# Side-chain changes in a minibinder against metalloproteinase inhibitor 2

The target is metalloproteinase inhibitor 2 from Austrofundulus limnaeus, and the sequence used may cover a single domain of it.

Target sequence: MSSLEDLCNSEAVISVSVIGKKEVDNGAMIKYSVHAIQVYKGPVGGIDAVYSPLGCAVDLQADWTQYVITGGLEADGTVHITSCNFIKRWDELSDDELNLLKNYQNSCK

The site spans several target strands, their neighbouring loops and a helix. It presents hydrophobic side chains (Ile19, Ile37, Trp64, Trp90), polar and charged ones (Ser17, Lys31, His35, Gln66, Asp91) and accessible backbone. The binder is a 68-residue miniprotein that meets it with two helices, an N-terminal loop and the loop between the helices.

Starting binder: NNSSPSEFEPESREEYAEFMEKFVEFMKENGIPPTYDNFDEDDPEHMEAYELTLEFQEELFEEFKERR

In silico complex, binder last:
Amino acid sequence: MSSLEDLCNSEAVISVSVIGKKEVDNGAMIKYSVHAIQVYKGPVGGIDAVYSPLGCAVDLQADWTQYVITGGLEADGTVHITSCNFIKRWDELSDDELNLLKNYQNSCK
Amino acid sequence: NNSSPSEFEPESREEYAEFMEKFVEFMKENGIPPTYDNFDEDDPEHMEAYELTLEFQEELFEEFKERR
């Protein structure tokens, strides 16, 4: 599964509630306002949004659904994601994926 | 605008489903929109609803942690 490589290579691995969404940057990006639940990797005290390019197949539900997300960090600390990242609702995670989240760092090189 | 993580992980899909059911019920009872597709941080009404809902989510997380 590509999830191990994605977890290892991502700069952010987080669990969030998705609160809102809107287009920003003149429609180039979607800003998803989030509340961080767990930060498996990434800045612990600074995550309040996740950004995706408009037209990317990412579509988070802004209804406080909890998601596990991997992403990249920009220089300003913001989290950016695409459809290539690991993105799943918490209730769609398999037991293997939950175990991987807890243990993946032991298997990274 | 830094917020600390809640540090809550559901222990089962049943626990998650129970949590979300109570959460959705809270939003209905308080007239809070189920989604914010045009969430505006400069709109006081949006921020009031967000803060009330976040406070409830944190209280519910603490309730579930205490059951463990």
């Amino acid at each position: 599964m590509s999830s191990l490589e994605d977890l290892c290579n991502s700069e952010a691995v987080i669990s969030v509630s998705v609160i809102g969404k809107k287009e920003v940057d003149n429609g180039a990006m979607i800003k998803y306002s989030v509340h961080a639940i767990q930060v498996y990797k990434g800045p612990v005290g600074g995550i309040d949004a996740v950004y995706s390019p408009l037209g990317c197949a990412v579509d988070l539900q802004a209804d406080w659904t909890q998601y596990v997300i991997t992403g990249g960090l920009e220089a300003d600390g913001t989290v950016h994601i695409t459809s290539c990242n690991f993105i799943k609702r918490w209730d769609e995670l398999s037991d293997d994926e939950l175990n991987l989240l807890k243990n993946y760092q032991n298997s990274c090189k | 605008n830094n917020s600390s993580p809640s540090e809550f992980e559901p222990e089962s899909r049943e626990e998650y489903a129970e949590f979300m059911e109570k959460f959705v019920e809270f939003m209905k009872e308080n007239g809070i929109p189920p989604t914010y597709d045009n969430f505006d941080e400069d709109d006081p009404e949006h921020m009031e609803a967000y803060e009330l809902t976040l406070e409830f989510q944190e209280e519910l997380f603490e309730e579930f942690k205490e059951r463990r």

Each variant is compared with the parent, the best design up to that point. All structures and binding effects here are computed, not measured, and may be mistaken.

## Y36F and Q57I

Y36F with Q57I is predicted to weaken binding. In the binder's connecting loop, Phe36 keeps the backbone hydrogen bond to target Ala62, but both it and Phe39 lose theirs to target Lys21. In helix 2, Ile57 still lies against target Trp64 but cannot reproduce the glutamine's hydrogen bond to Ser17. These polar losses probably contribute, although neither change is tested alone.

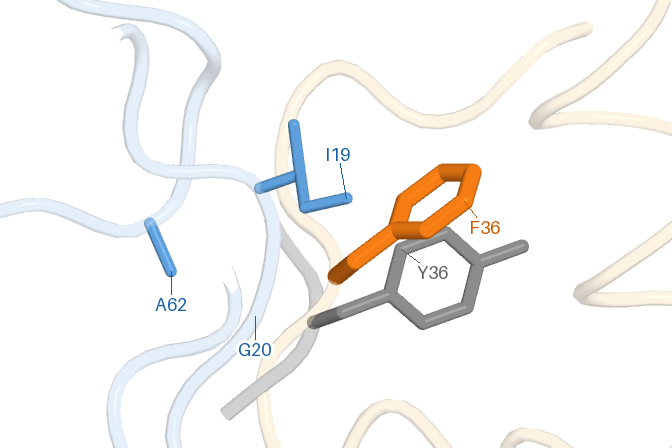
Y36F near target Ile19, Gly20 and Ala62, with the old side chain gray, the new one orange and target residues blue. Here and below, any dashes link polar atoms that lie close in one sampled model; a bond that most other predictions lack is treated as absent in the text.

## S6A and E41K

Predicted binding is much weaker with S6A and E41K. In the parent, loop residue Ser6 hydrogen-bonds to target His35 and pairs with the backbone of Ala36 and Ile37, while Glu41 forms a salt bridge with target Lys31. The variant cannot be placed reliably, so its contacts are unknown. Alanine lacks the hydroxyl, and lysine could be repelled by Lys31.

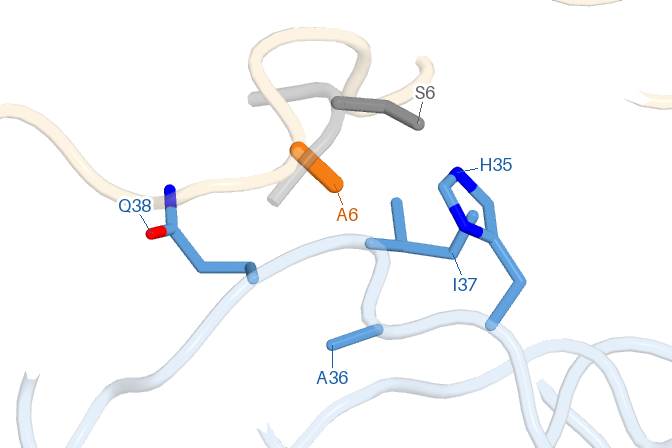
S6A beside target His35, Ala36, Ile37 and Gln38.

## F39Y and D40T

The F39Y and D40T variant underperforms in silico. The parent's Phe39 rests on target Gly20 and Ser33 and bonds to the Lys21 backbone, whereas Asp40 only grazes Lys22. An added hydroxyl or a lost charge might disturb this loop, but the modelled complex is too uncertain to tell.

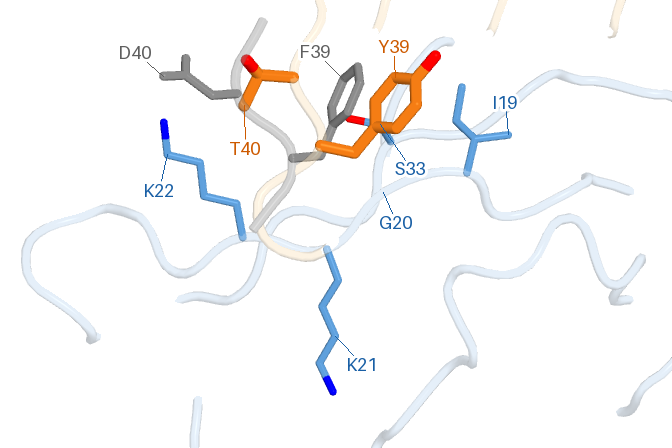
F39Y and D40T with target Ile19, Gly20, Lys21, Lys22 and Ser33.

## E7K and F39L

Combining E7K with F39L is expected to hurt. Binder Glu7 holds target Ile37 through its backbone, which lysine could in principle also do. Leucine removes the flat ring covering target Gly20 and Ser33. No dependable binding geometry emerges, leaving the cause open.

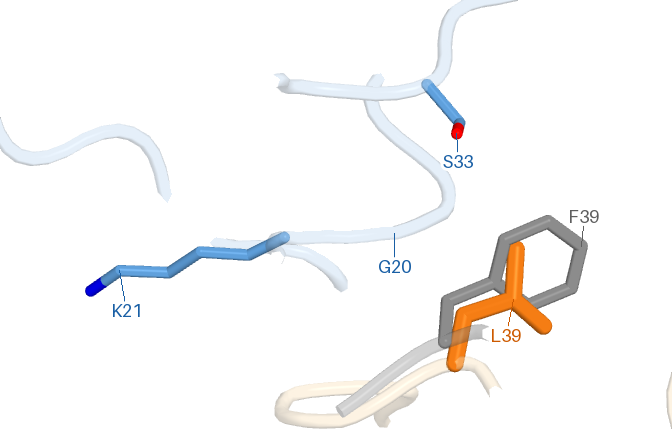
F39L near target Gly20, Lys21 and Ser33.

## F23M and Y36S

F23M with Y36S comes out ahead in the prediction. In helix 1, Met23 takes over the phenylalanine's contact with target Trp64, and binder Met27 now reaches that ring too. Ser36 retains the backbone bonds to target Lys21 and Ala62, which therefore need no aromatic side chain. Flexible methionines may fit better around the tryptophan, though either change could be responsible. This variant becomes the parent.

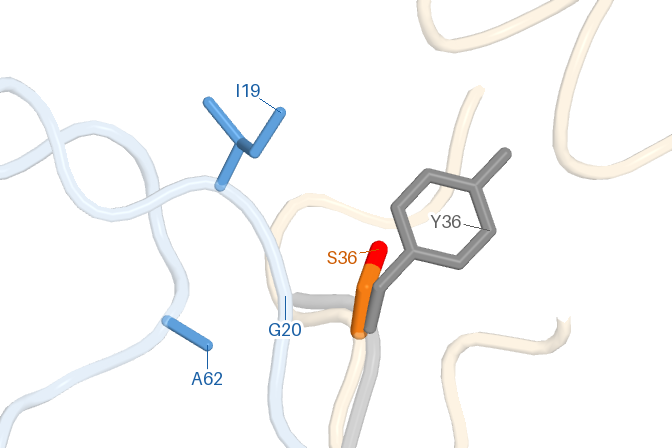
Y36S near target Ile19, Gly20 and Ala62.

## F39L and E58K

Together, F39L and E58K are predicted to weaken binding sharply. Leu39 still meets target Gly20 but gives up Ser33 and the Lys21 backbone bond. In helix 2, Glu58 hydrogen-bonds to target His35, whereas Lys58 merely brushes it. Binder Ser6 also loses His35, and Pro5 leaves target Ala36, so the disruption appears to extend to the N-terminal loop.

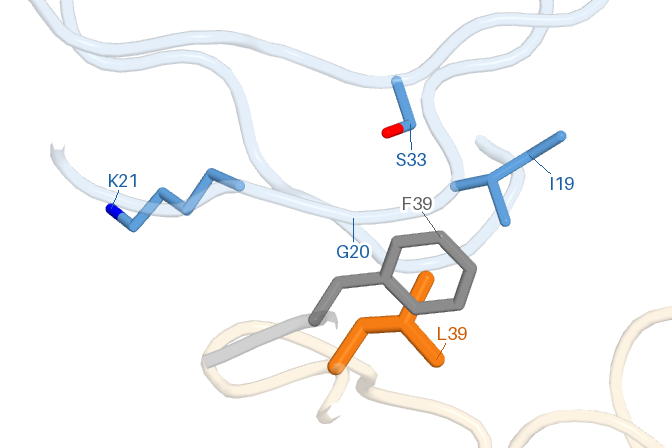
F39L with target Ile19, Gly20, Lys21 and Ser33.

## F8G and L54Y

The pairing of F8G and L54Y falls behind in the prediction. Gly8 loses the loop's light contact with target Ile37 and Gln38. In helix 2, Tyr54 trades the leucine's contact with target Trp64 for Ala36, and stays on His35 with an added hydrogen bond. The binder shifts: its Glu9 and Tyr16 gain target Gln38 and its Phe19 gains Ile37, but Pro5 leaves Ala36, Val39 and Val44. The new contacts apparently fail to compensate.

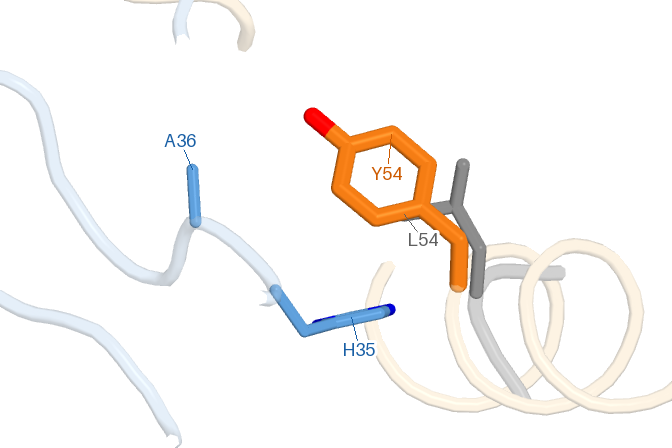
L54Y near target His35 and Ala36, with the old binder laid onto the new pose.

## P10L

P10L alone is expected to hurt. Leucine touches target Trp90 just as proline does, yet binder Pro5 loses target Val44, and binder Asp37 and Asn38 lose target Lys21. The local contact does not explain these distant losses.

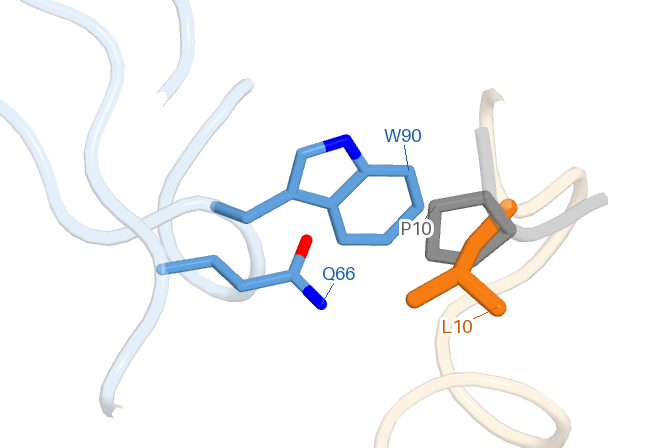
P10L beside target Gln66 and Trp90.

## P34Y and Y50L

With P34Y and Y50L, predicted binding is weaker. Binder position 34 stays at the margin of the site, and Leu50 in helix 2 keeps the tyrosine's contacts with target Ile19 and Trp64. However, binder Ser36 loses its backbone bond to target Ala62, and Asn38 and Phe39 lose theirs to Lys21. The proline or the tyrosine may help hold the connecting loop in position.

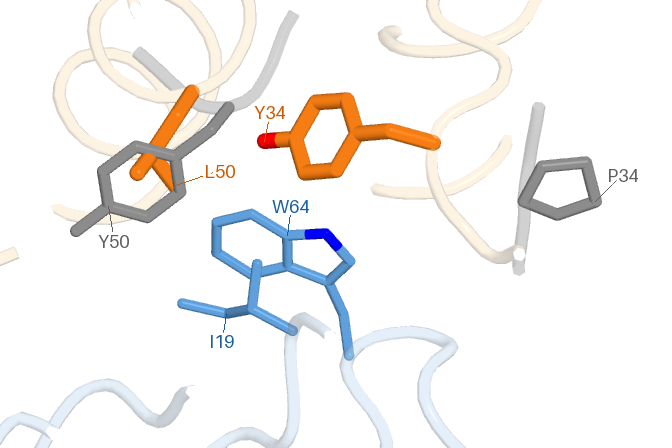
Y50L and P34Y with target Ile19 and Trp64.

## M27Y and L54W

The variant carrying M27Y and L54W underperforms badly in silico. The parent's Met27 and Leu54 approach target Trp64 from different helices, and Leu54 also touches His35. Larger, rigid rings may crowd this space, but the model gives no trustworthy arrangement in which to check.

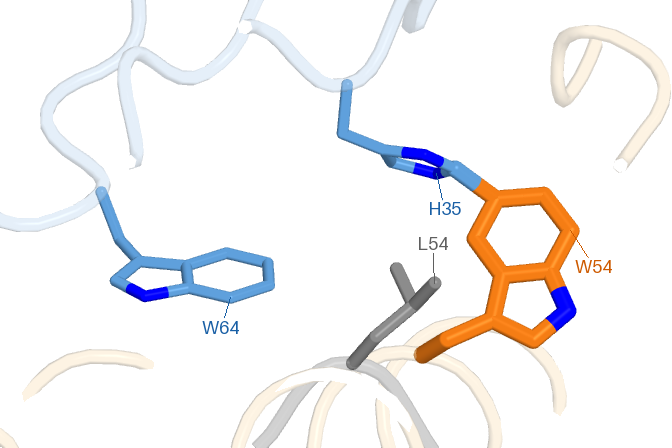
L54W beside target His35 and Trp64.

## N1Q

N1Q leaves predicted binding essentially unchanged, and the parent is retained. Neither asparagine nor glutamine makes lasting contact with the target from the binder's N-terminus, so an extra methylene has little to act on.

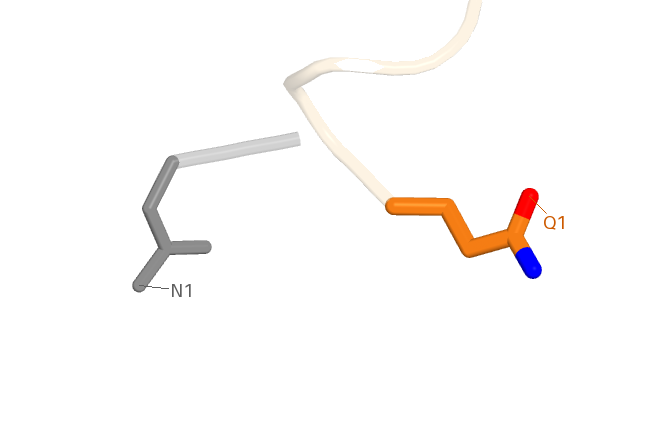
N1Q, with the old binder laid onto the new pose and no target residue close enough to draw.

## R13V and F61S

R13V combined with F61S is predicted to weaken binding. From helix 1, the parent's Arg13 hydrogen-bonds to the backbone of target Asp91 and Leu93 and forms a salt bridge with Asp95. In helix 2, Phe61 covers target Ile37. Neither short replacement stays in touch with the target, and binder Pro5 and Ser6 also lose contacts. Reduced reach at both positions is a plausible cause.

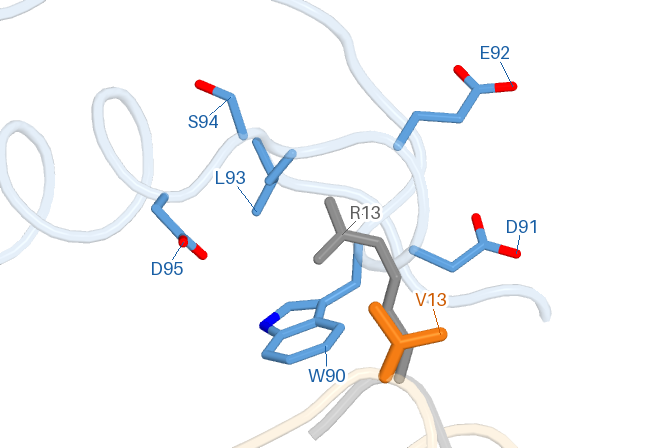
R13V near target Trp90 through Asp95.

## F8N and S12N

F8N and S12N together are expected to hurt considerably. Both loop positions are peripheral before and after the change, with 8 skimming target Ile37 and 12 skimming Trp90. Binder Pro5, however, loses target Ala36, Val39 and Val44. An effect on loop shape is possible, but the contacts do not account for the size of the drop.

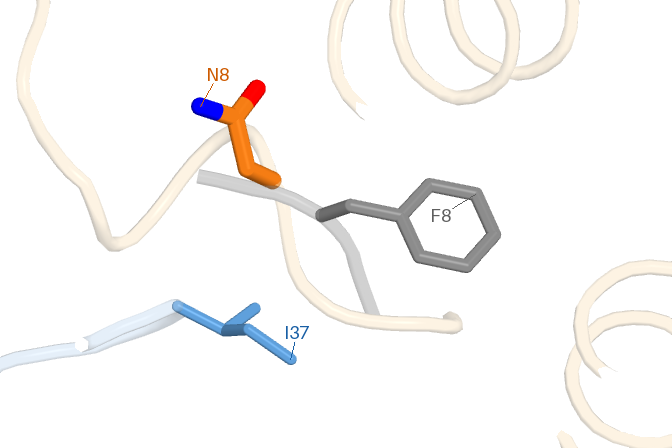
F8N beside target Ile37.

## S6T and S36T

Predicted binding is weaker with S6T and S36T. Thr6 keeps the backbone bond to target Ile37 but loses the serine's bonds to His35 and Ala36. Thr36 no longer pairs with target Lys21 or Ala62, and neighbouring binder residues Pro5 and Asp37 lose contacts too. Threonine preserves the hydroxyl, but its branch next to the backbone may hinder close pairing.

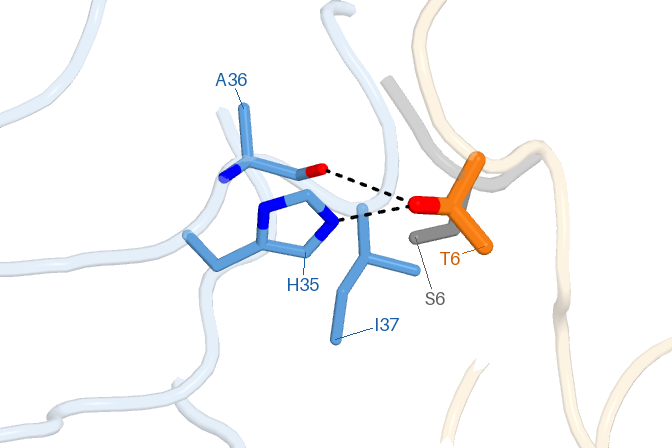
S6T with target His35, Ala36 and Ile37.

## P10E and R13Q

P10E with R13Q comes out about level in the prediction and is not carried forward. Glu10 abandons target Trp90. Gln13 replaces the arginine's bonds with one to the Trp90 backbone and lies against target Asp91 and Leu98. Binder Met20 gains target Trp64, while Pro5 loses its hydrophobic partners. Gains and losses may cancel, and the Asp95 salt bridge seems dispensable here.

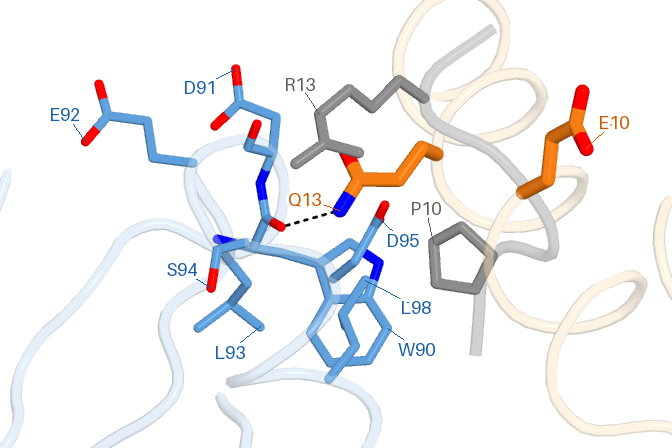
R13Q and P10E with target Trp90 through Asp95 and Leu98.

## F39M and E58D

The F39M and E58D variant underperforms in silico. Like leucine, Met39 touches target Gly20 but loses Ser33 and the Lys21 backbone bond. Asp58 keeps the negative charge but seems too short to hydrogen-bond to target His35. Binder Asn38 also lets go of Lys21, and Pro5 of target Val39. Shape and length probably matter beyond general chemical class.

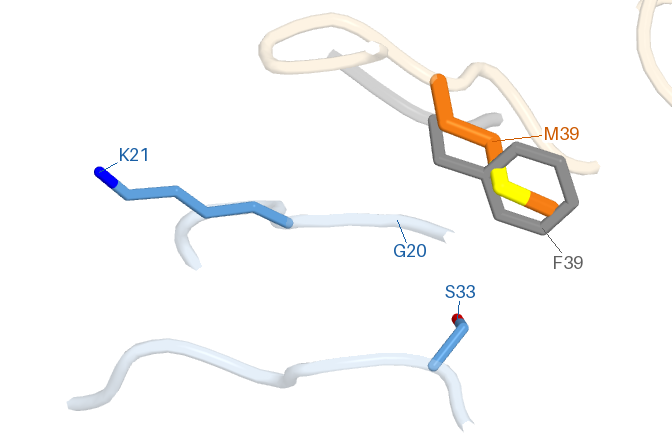
F39M near target Gly20, Lys21 and Ser33.

## P10F

P10F is predicted to strengthen binding. Phenylalanine keeps the proline's contact with target Trp90 and extends to Gln66, while binder Glu9 gains contact with target Tyr40. Because leucine underperforms here, the broad aromatic face probably matters more than hydrophobicity alone. The change is made by itself, so the gain can be assigned to it, and this variant becomes the parent.

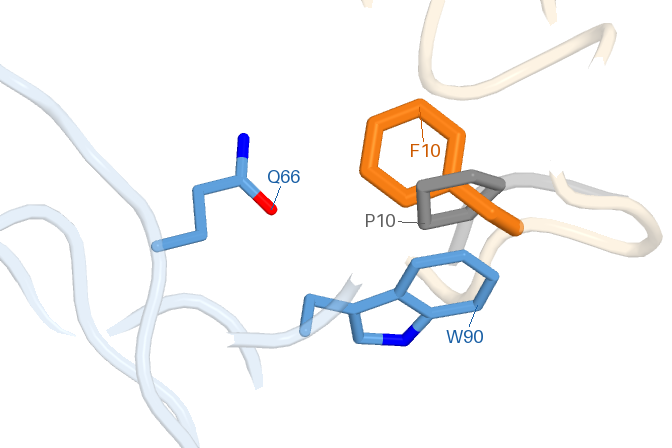
P10F beside target Gln66 and Trp90.

## F8Y and R13K

F8Y with R13K outperforms the parent in silico, and both changes are kept. Tyr8, like phenylalanine, only skims target Ile37 and Gln38. Lys13 gives up the Asp95 salt bridge but keeps the bond to the target Leu93 backbone, adds one to the Asp91 backbone and lies along that residue. Binder Glu9 loses its contact with target Tyr40. Lysine may suit these backbone carbonyls better, although a contribution from Tyr8 cannot be excluded.

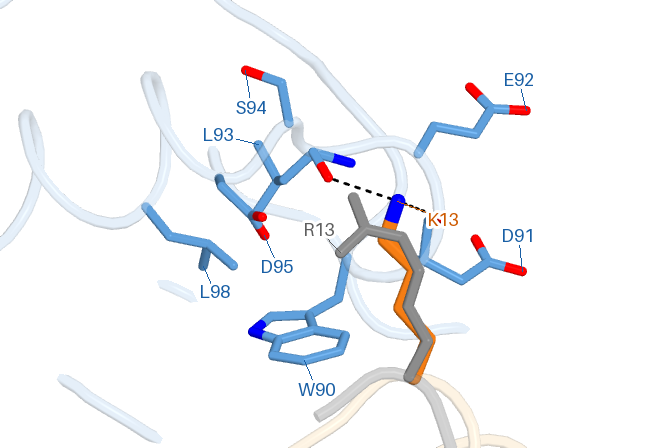
R13K with target Trp90 through Asp95 and Leu98.

## The resulting design

The best design carries F8Y, P10F, R13K, F23M and Y36S. Its predicted binding is much stronger than that of the starting binder, and its interface is modelled with confidence.

Final binder: NNSSPSEYEFESKEEYAEFMEKMVEFMKENGIPPTSDNFDEDDPEHMEAYELTLEFQEELFEEFKERR

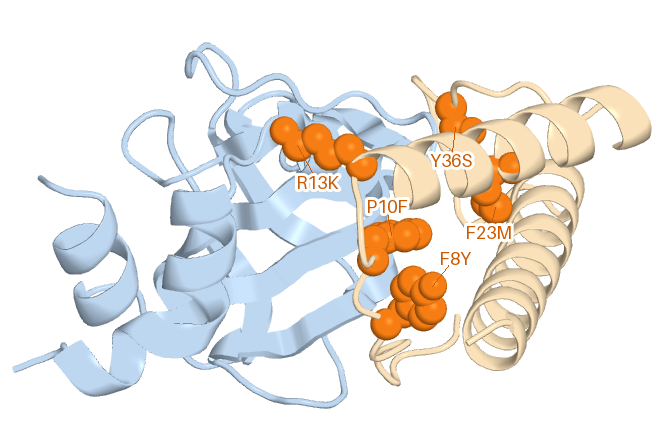
The whole final complex, with the target pale blue, the binder pale orange and side chains that differ from the start as orange spheres.

## What the predictions favor

Most changes are tested in pairs, so single-position preferences are largely inferred. Around target Trp64, the predictions favor binder Met23, Met27, Tyr50, Thr53 and Leu54, with Gln57 also bonding to target Ser17. Target Trp90 and Gln66 suit aromatic rings at binder positions 10 and 16, and the neighbouring backbone suits a long hydrogen-bond donor at 13, with lysine in the best design.

Both binder loops pair with target backbone, and the favored design has serine at 6 and 36, phenylalanine at 39, a hydrophobic contact from Pro5 and an aromatic ring at 8. Binder Glu58 reaches target His35, Glu41 complements Lys31, and Phe61 covers Ile37.

The predictions argue against charge reversal at 41 or 58, shortening at 13, 58 or 61, and threonine in place of the loop serines. They also disfavor large rings at 27 or 54, leucine at 10, and replacing Phe39, even with a close chemical relative.